# Minibinder design review: a Streptomyces DNA-binding response regulator

The binder covers a surface of this Streptomyces DNA-binding response regulator where an exposed strand edge lies among helices, with hydrophobic side chains bordered by arginines. Every structure and binding effect described here is computed rather than measured.

Target: MGSTGAGTDAGAETGAGTDTDAGTDAGLGGDVGGRQGGEDLVRVLVVDDHPVFRMGMAALLGSLPGIVVAGEADTADAAVAAVVAQRPDVVVMDLNLGERDASGVEATREILRLCPGTAVLVVTMLDDDASVFASIRAGARGYLLKGAGPAEVERAVRAVANGEVILGPAVAGRAVAHLTGTASAAPAPDALGGLTAREREVLDLVARGLDNRVISRHLTLSQKTVRNHLSNILTKLQATSRGEVIVRARRAGLGGP

Starting binder, 63 residues: PARLEIKDGWIILSFAESQRARFDELFAALYFRRLAEVGDPENLTPDDLLNIFAETIRQLNAQ

Predicted structure:
Amino acid sequence: MGSTGAGTDAGAETGAGTDTDAGTDAGLGGDVGGRQGGEDLVRVLVVDDHPVFRMGMAALLGSLPGIVVAGEADTADAAVAAVVAQRPDVVVMDLNLGERDASGVEATREILRLCPGTAVLVVTMLDDDASVFASIRAGARGYLLKGAGPAEVERAVRAVANGEVILGPAVAGRAVAHLTGTASAAPAPDALGGLTAREREVLDLVARGLDNRVISRHLTLSQKTVRNHLSNILTKLQATSRGEVIVRARRAGLGGP
Amino acid sequence: PARLEIKDGWIILSFAESQRARFDELFAALYFRRLAEVGDPENLTPDDLLNIFAETIRQLNAQ
Repeated sequence: MGSTGAGTDAGAETGAGTDTDAGTDAGLGGDVGGRQGGEDLVRVLVVDDHPVFRMGMAALLGSLPGIVVAGEADTADAAVAAVVAQRPDVVVMDLNLGERDASGVEATREILRLCPGTAVLVVTMLDDDASVFASIRAGARGYLLKGAGPAEVERAVRAVANGEVILGPAVAGRAVAHLTGTASAAPAPDALGGLTAREREVLDLVARGLDNRVISRHLTLSQKTVRNHLSNILTKLQATSRGEVIVRARRAGLGGP
Repeated sequence: PARLEIKDGWIILSFAESQRARFDELFAALYFRRLAEVGDPENLTPDDLLNIFAETIRQLNAQ
């Protein structure tokens, strides 16, 4: 395999020159691999620590033409080992593999360091922009949310196998809608207009009377980040004080109970 | 030639396999430049993602 990229162990020439109509149409793409179109198959490793999702994903992928499941893993270490052993074309990677947040990002980085020919498609519950950026920075070639349907999964697997970078509609739609000014047909017609989702989270905690240190722990942010969000909130609400922000937030229904 | 497409709600970037390392380098440089401007990864927006992708593709094509 290493020196080959080459076609079948036999190349399909055994029938060369005899039967032109039923023949394995000798034009089958080069001499790669030993199985009939085996080189055209996309070999996928599924990595997720949730057994039901992992089994469902493997079953879905195994049902698709031209795609085979080469293996499964439920930890970051097992995923890396399986990639080295199986050399899949695509890894479908969950970002949270057990005890640490973003362990799938670390696994992605290591996989691509060891096996740069493998493509990583992230399929995860994490929908924040920071996770998307971190995944692409680690070398991932695709990002889907776990709510993606079978057609979305198939499209993404084929795209990353083909060397593309692809973001699914749930992730891409936020970027596209934000650009066109229709950002987040967010189901919340709120009077706090202009605040991001993160700013609303900060504002809600502020309205509950929590100080910046407690807020930073609740949201796993630095206190500097919390101060930056509050400054942006003040600016966007045209408020001059924390007290004014709290009053306005409570009038808009935040801070309860 | 590298491309950025927005199609049926998807963002799709395509470029030659030989450009992969350059794509990663450009994306990282643009990401860190923008991060320095906004101060925190939590301040990055969906517009930032799309703009960084677009500029990465533009620079790939300028080579």

Binder I11 and L13 form backbone hydrogen bonds with target L167 and V165, while the binder's two helices cover target F133, I136 and R137. All substitutions are in the binder, and residues numbered above 63 belong to the target.

## 1. Position 9

G to L at position 9 is predicted to impair binding severely. The loop glycine lightly brushes target G168, P169, A172 and G173, whereas the mutant cannot be placed reliably. Leucine may be too bulky here, or the turn may need backbone angles that favor glycine. The start remains the incumbent, the best design so far.

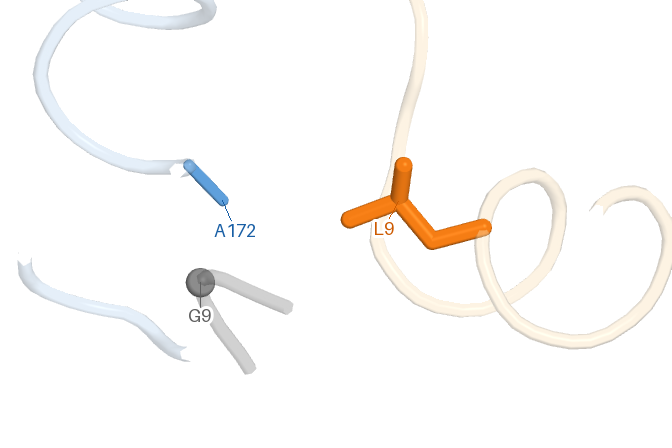
G to L at position 9, overlaid on the earlier pose, with the old residue gray, the new orange and target A172 blue. Throughout, dashed lines are the polar contacts of just the one model drawn; the text counts only contacts that most of the models share.

## 2. Positions 15 and 40

F to Q at position 15, with D to S at position 40, comes out behind in the prediction. In the incumbent, F15 rests against target V165 and D40 hydrogen-bonds to target T225. The mutant has no dependable pose, so lost hydrophobic packing is only a plausible cause, and either substitution could be responsible.

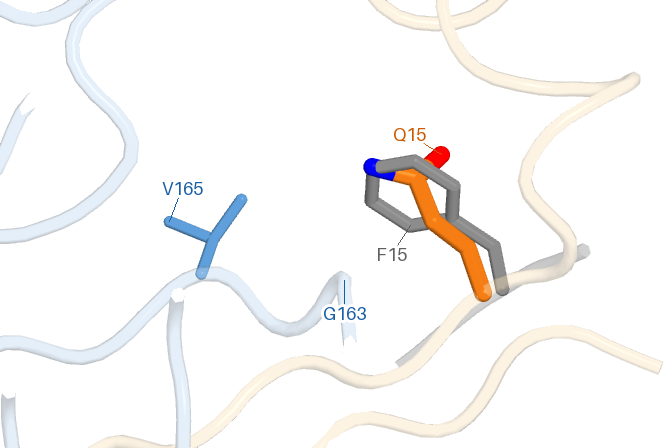
F to Q at position 15, overlaid on the earlier pose near target G163 and V165.

## 3. Position 47

D to R at position 47 is predicted to improve binding greatly. In the second helix, aspartate hydrogen-bonds to target H178 and packs against it; arginine keeps only the packing. A longer side chain or the removal of negative charge may suit this site, but the contacts do not explain so large a gain. This mutant becomes the incumbent.

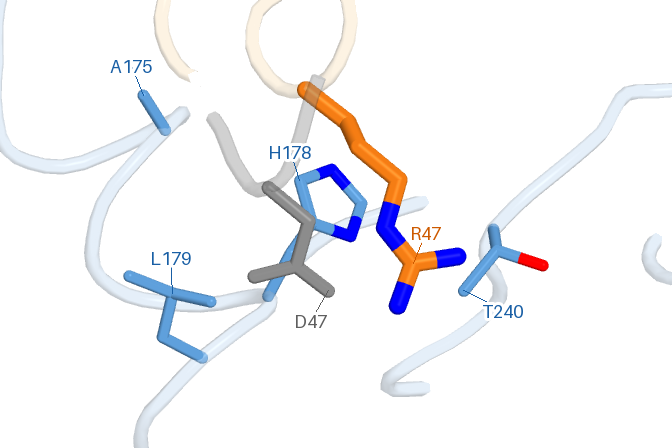
D to R at position 47, with target A175, H178, L179 and T240.

## 4. Positions 16 and 44

Combining A to I at position 16 with L to R at position 44 is predicted to impair binding. Loop position 16 makes no lasting contact in either form. R44, like the leucine, lies against target F133, but the binder shifts and its I11 loses contact with target V176. A charged side chain may be a poorer cover for the hydrophobic ring, though its effect is not isolated.

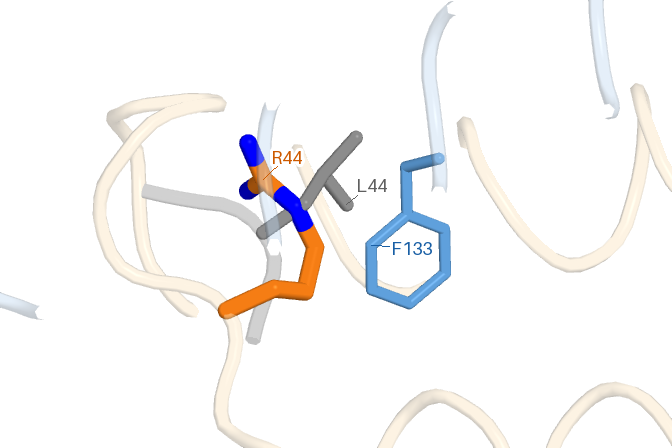
L to R at position 44, beside target F133.

## 5. Positions 24 and 28

The mutant with D to L at position 24 and A to D at position 28 comes out ahead in the prediction. On the first helix, position 24 trades a salt bridge with target R141 for packing against target G139. Position 28 goes from grazing target R137 to forming a salt bridge with it. The pose moves, and binder E17 now pairs with R141. Giving both arginines an acidic partner may explain the gain, and both substitutions join the incumbent.

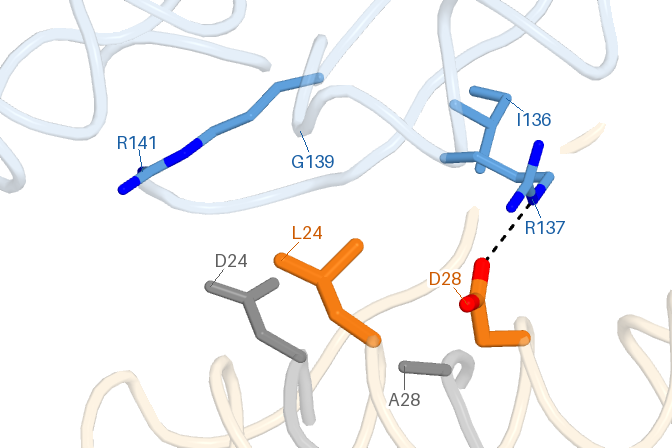
D to L at position 24 and A to D at position 28, with target I136, R137, G139 and R141.

## 6. Positions 11 and 14

I to F at position 11, together with S to F at position 14, falls far behind in the prediction. Both lie on the strand that pairs with the target. F11 keeps the backbone bond to target L167 but loses isoleucine's contact with V176, while F14 presses against target E164, which serine hardly reaches. Two aromatic rings may fit this strand poorly, although these modest contact changes leave the size of the loss unexplained.

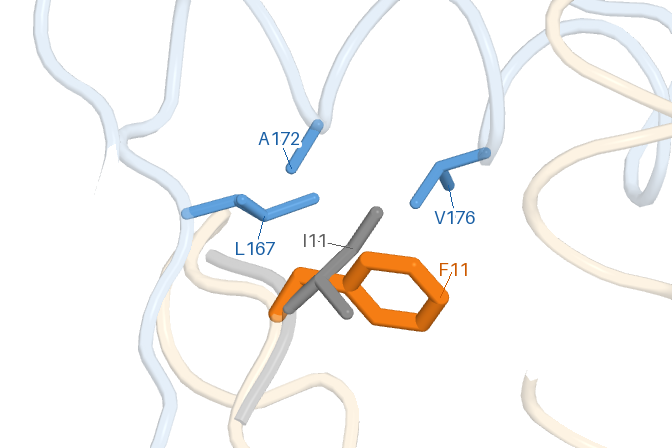
I to F at position 11, with target L167, A172 and V176.

## 7. Positions 42 and 52

E to L at position 42 and I to V at position 52 leave predicted binding about the same. Loop position 42 gains only a glancing contact with target A130, and the smaller V52 still reaches target F133. Despite a shifted pose, hydrophobic cover appears preserved. The incumbent stays.

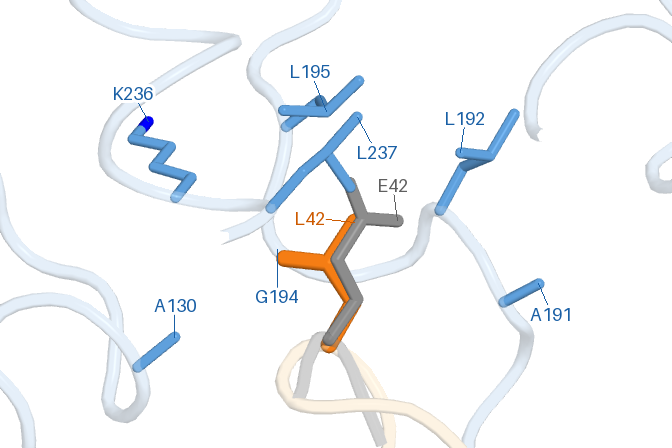
E to L at position 42, with the old binder overlaid on the new pose near target A130, L192, L195 and L237.

## 8. Position 40

D to G at position 40 makes no appreciable difference to predicted binding. In the incumbent, this loop aspartate no longer holds its starting contact with target T225, and glycine makes none either, so there is probably little to lose.

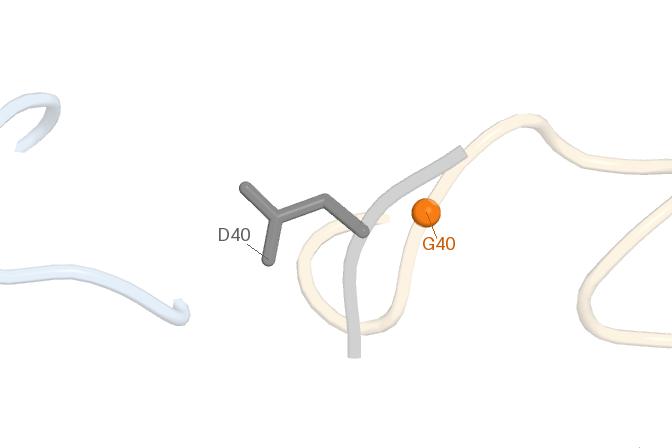
D to G at position 40, with no target residue close enough to draw.

## 9. Positions 35 and 54

Together, L to A at position 35 and A to R at position 54 are predicted to improve binding. Neither helical position has a stable target contact beforehand, and afterward R54 only skims target L179. The contacts do not explain the gain or show which substitution matters. Both are carried into the incumbent.

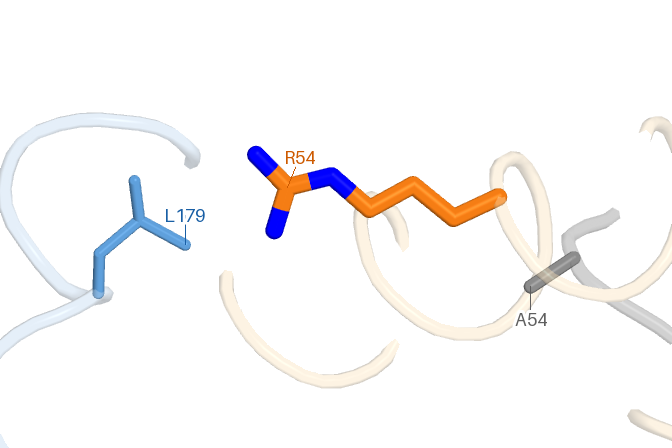
A to R at position 54, near target L179.

## 10. Positions 27 and 44

With F to I at position 27 and L to F at position 44, the mutant comes out behind in the prediction. From the first helix, F27 spans target F133, I136 and R137, whereas isoleucine only brushes the last two. Position 44 stays against F133. Losing the broad ring at 27 is a likely cause, despite new packing by binder F23 and L49, but F44 may contribute.

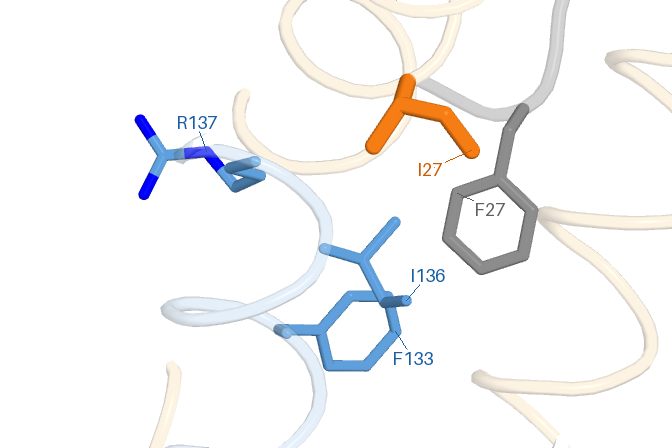
F to I at position 27, with target F133, I136 and R137.

## 11. Positions 17 and 48

E to Q at position 17, paired with D to E at position 48, is predicted to impair binding. Neutral glutamine loses the salt bridge to target R141, while position 48 remains at the fringe of target F133. The loss may reflect R141 being left without a partner, though the two substitutions are not separated.

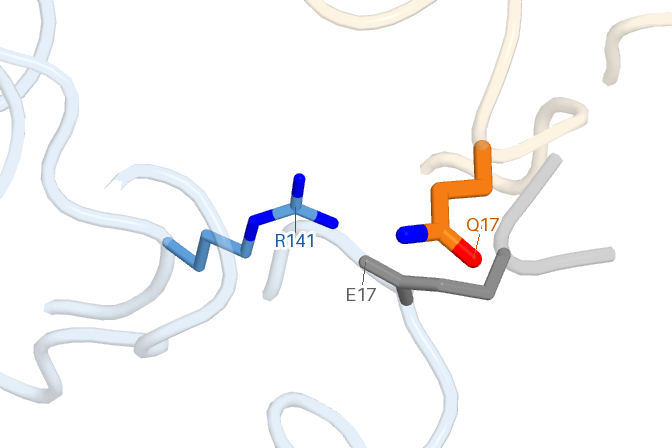
E to Q at position 17, with target R141.

## 12. Positions 7 and 10

K to Q at position 7 and W to N at position 10 come out level with the incumbent in the prediction. On the second strand, W10 covers a broad target patch including L144, E152, R155 and I166 through P169; asparagine retains only I166 and P169. On the first strand, Q7 hydrogen-bonds to target R155, which lysine scarcely meets. That bond may offset the lost packing, or tryptophan may matter less than its footprint suggests.

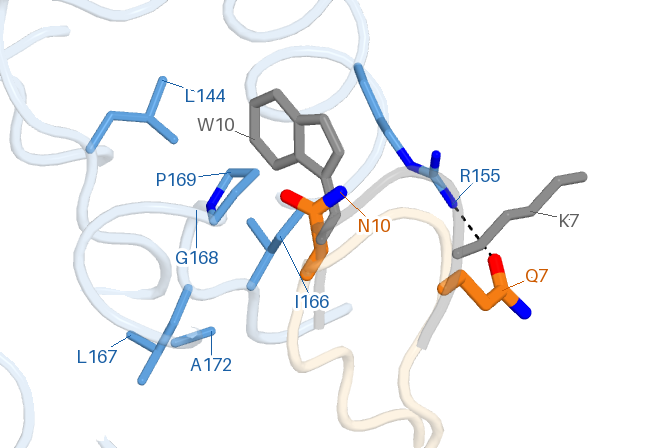
W to N at position 10 and K to Q at position 7, with target L144, R155, I166 and P169.

## 13. Position 9

G to W at position 9 comes out far behind in the prediction. Glycine's light contact around target P169 and A172 gives way to an uncertain pose. As with leucine, crowding or a strained turn is a reasonable inference.

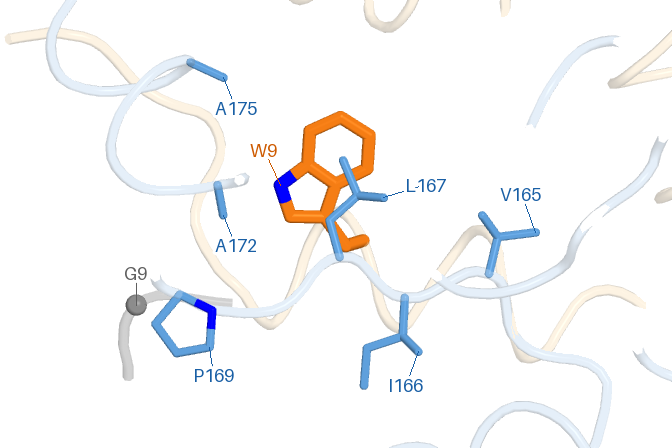
G to W at position 9, overlaid on the earlier pose near target L167, P169, A172 and A175.

## 14. Position 20

After R to Q at position 20, predicted binding is essentially unchanged. This first-helix arginine sits near the like charge of target R141 and hydrogen-bonds to the backbone of target G163. Glutamine bonds to R141 instead, and binder E17 loses its salt bridge. Reduced repulsion and the new bond may balance those losses. The incumbent keeps R20.

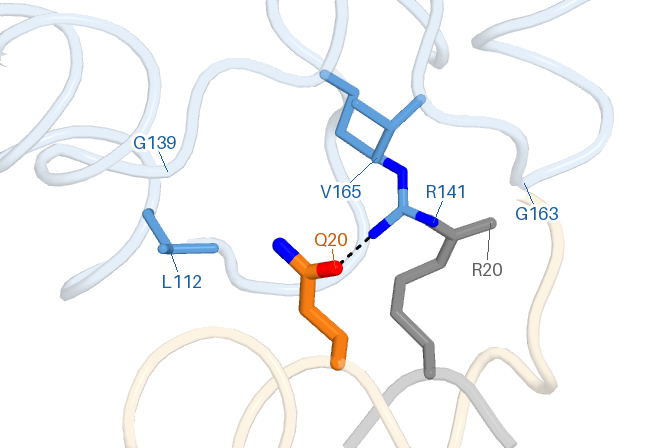
R to Q at position 20, with target G139, R141, G163 and V165.

## 15. Position 42

E to D at position 42 ties with the incumbent in the prediction and is not kept. Aspartate forms a salt bridge with target R227, where glutamate has no regular partner. A charge pair on a loop may barely repay the cost of shedding water and losing mobility.

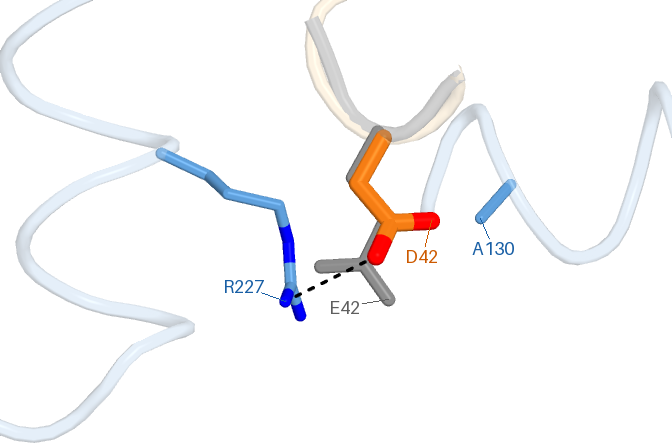
E to D at position 42, with the old binder overlaid on the new pose near target A130 and R227.

## 16. Positions 7 and 56

K to R at position 7 plus T to V at position 56 has little effect on predicted binding. Position 7 stays positive and now lies close to target R155, while position 56 remains off the interface. Binder I52 loses contact with target F133. These changes appear minor or offset one another.

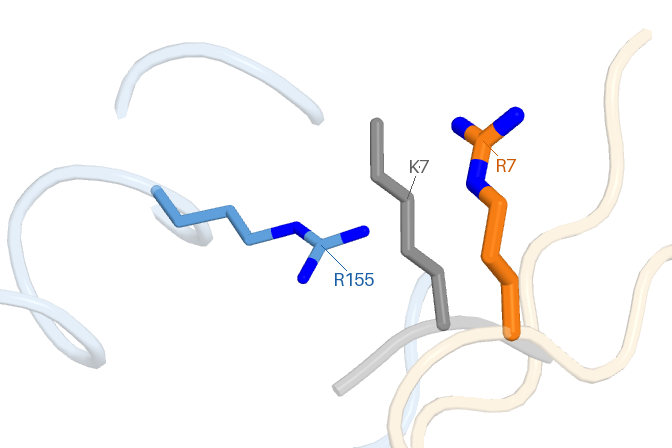
K to R at position 7, beside target R155.

## 17. Position 9

G to I at position 9 is predicted to impair binding sharply. With a branched side chain replacing the glycine beside target G168 and P169, no reliable pose emerges. Leucine, tryptophan and isoleucine all suggest a tight space or a glycine-dependent turn, although small replacements are untested.

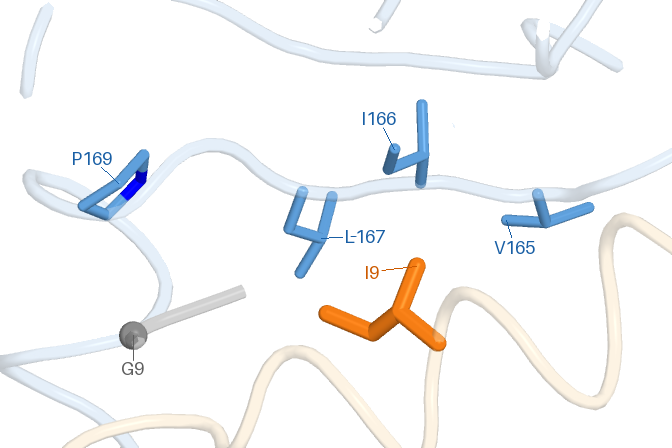
G to I at position 9, overlaid on the earlier pose near target V165, I166, L167 and P169.

## What this target wants from a binder

The best design is mutant 9, far ahead of the start in the prediction and with a confidently modelled interface. It differs from the start by carrying L24, D28, A35, R47 and R54.

Final binder: PARLEIKDGWIILSFAESQRARFLELFDALYFRRAAEVGDPENLTPRDLLNIFRETIRQLNAQ

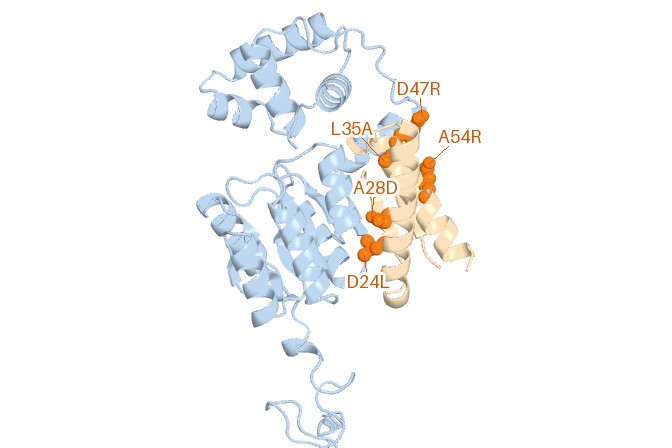
The final complex, with the target pale blue, the binder pale orange and side chains that differ from the start as orange spheres.

The predictions favor a binder strand that pairs with target L167 and V165 through I11 and L13, with glycine at 9 and hydrophobic F15 at either end. They also favor hydrophobic cover over target F133 and I136, supplied by binder F27, Y31, L44, L49, I52 and F53. At the rim, the preferred arrangement puts acids at binder positions 17 and 28 opposite target R141 and R137, with leucine at 24. Arginine at 47, against target H178, is the only gain traced to a single substitution; A35 and R54 are supported only as a pair.

The predictions weigh most clearly against bulky residues at binder position 9 and phenylalanines at both 11 and 14. Paired substitutions also caution against removing the rings at 15 or 27, replacing L44, or neutralizing E17. Binder positions 7, 10, 40, 42 and 56 tolerate the changes tried, as do Q20 and V52, without a predicted gain in binding.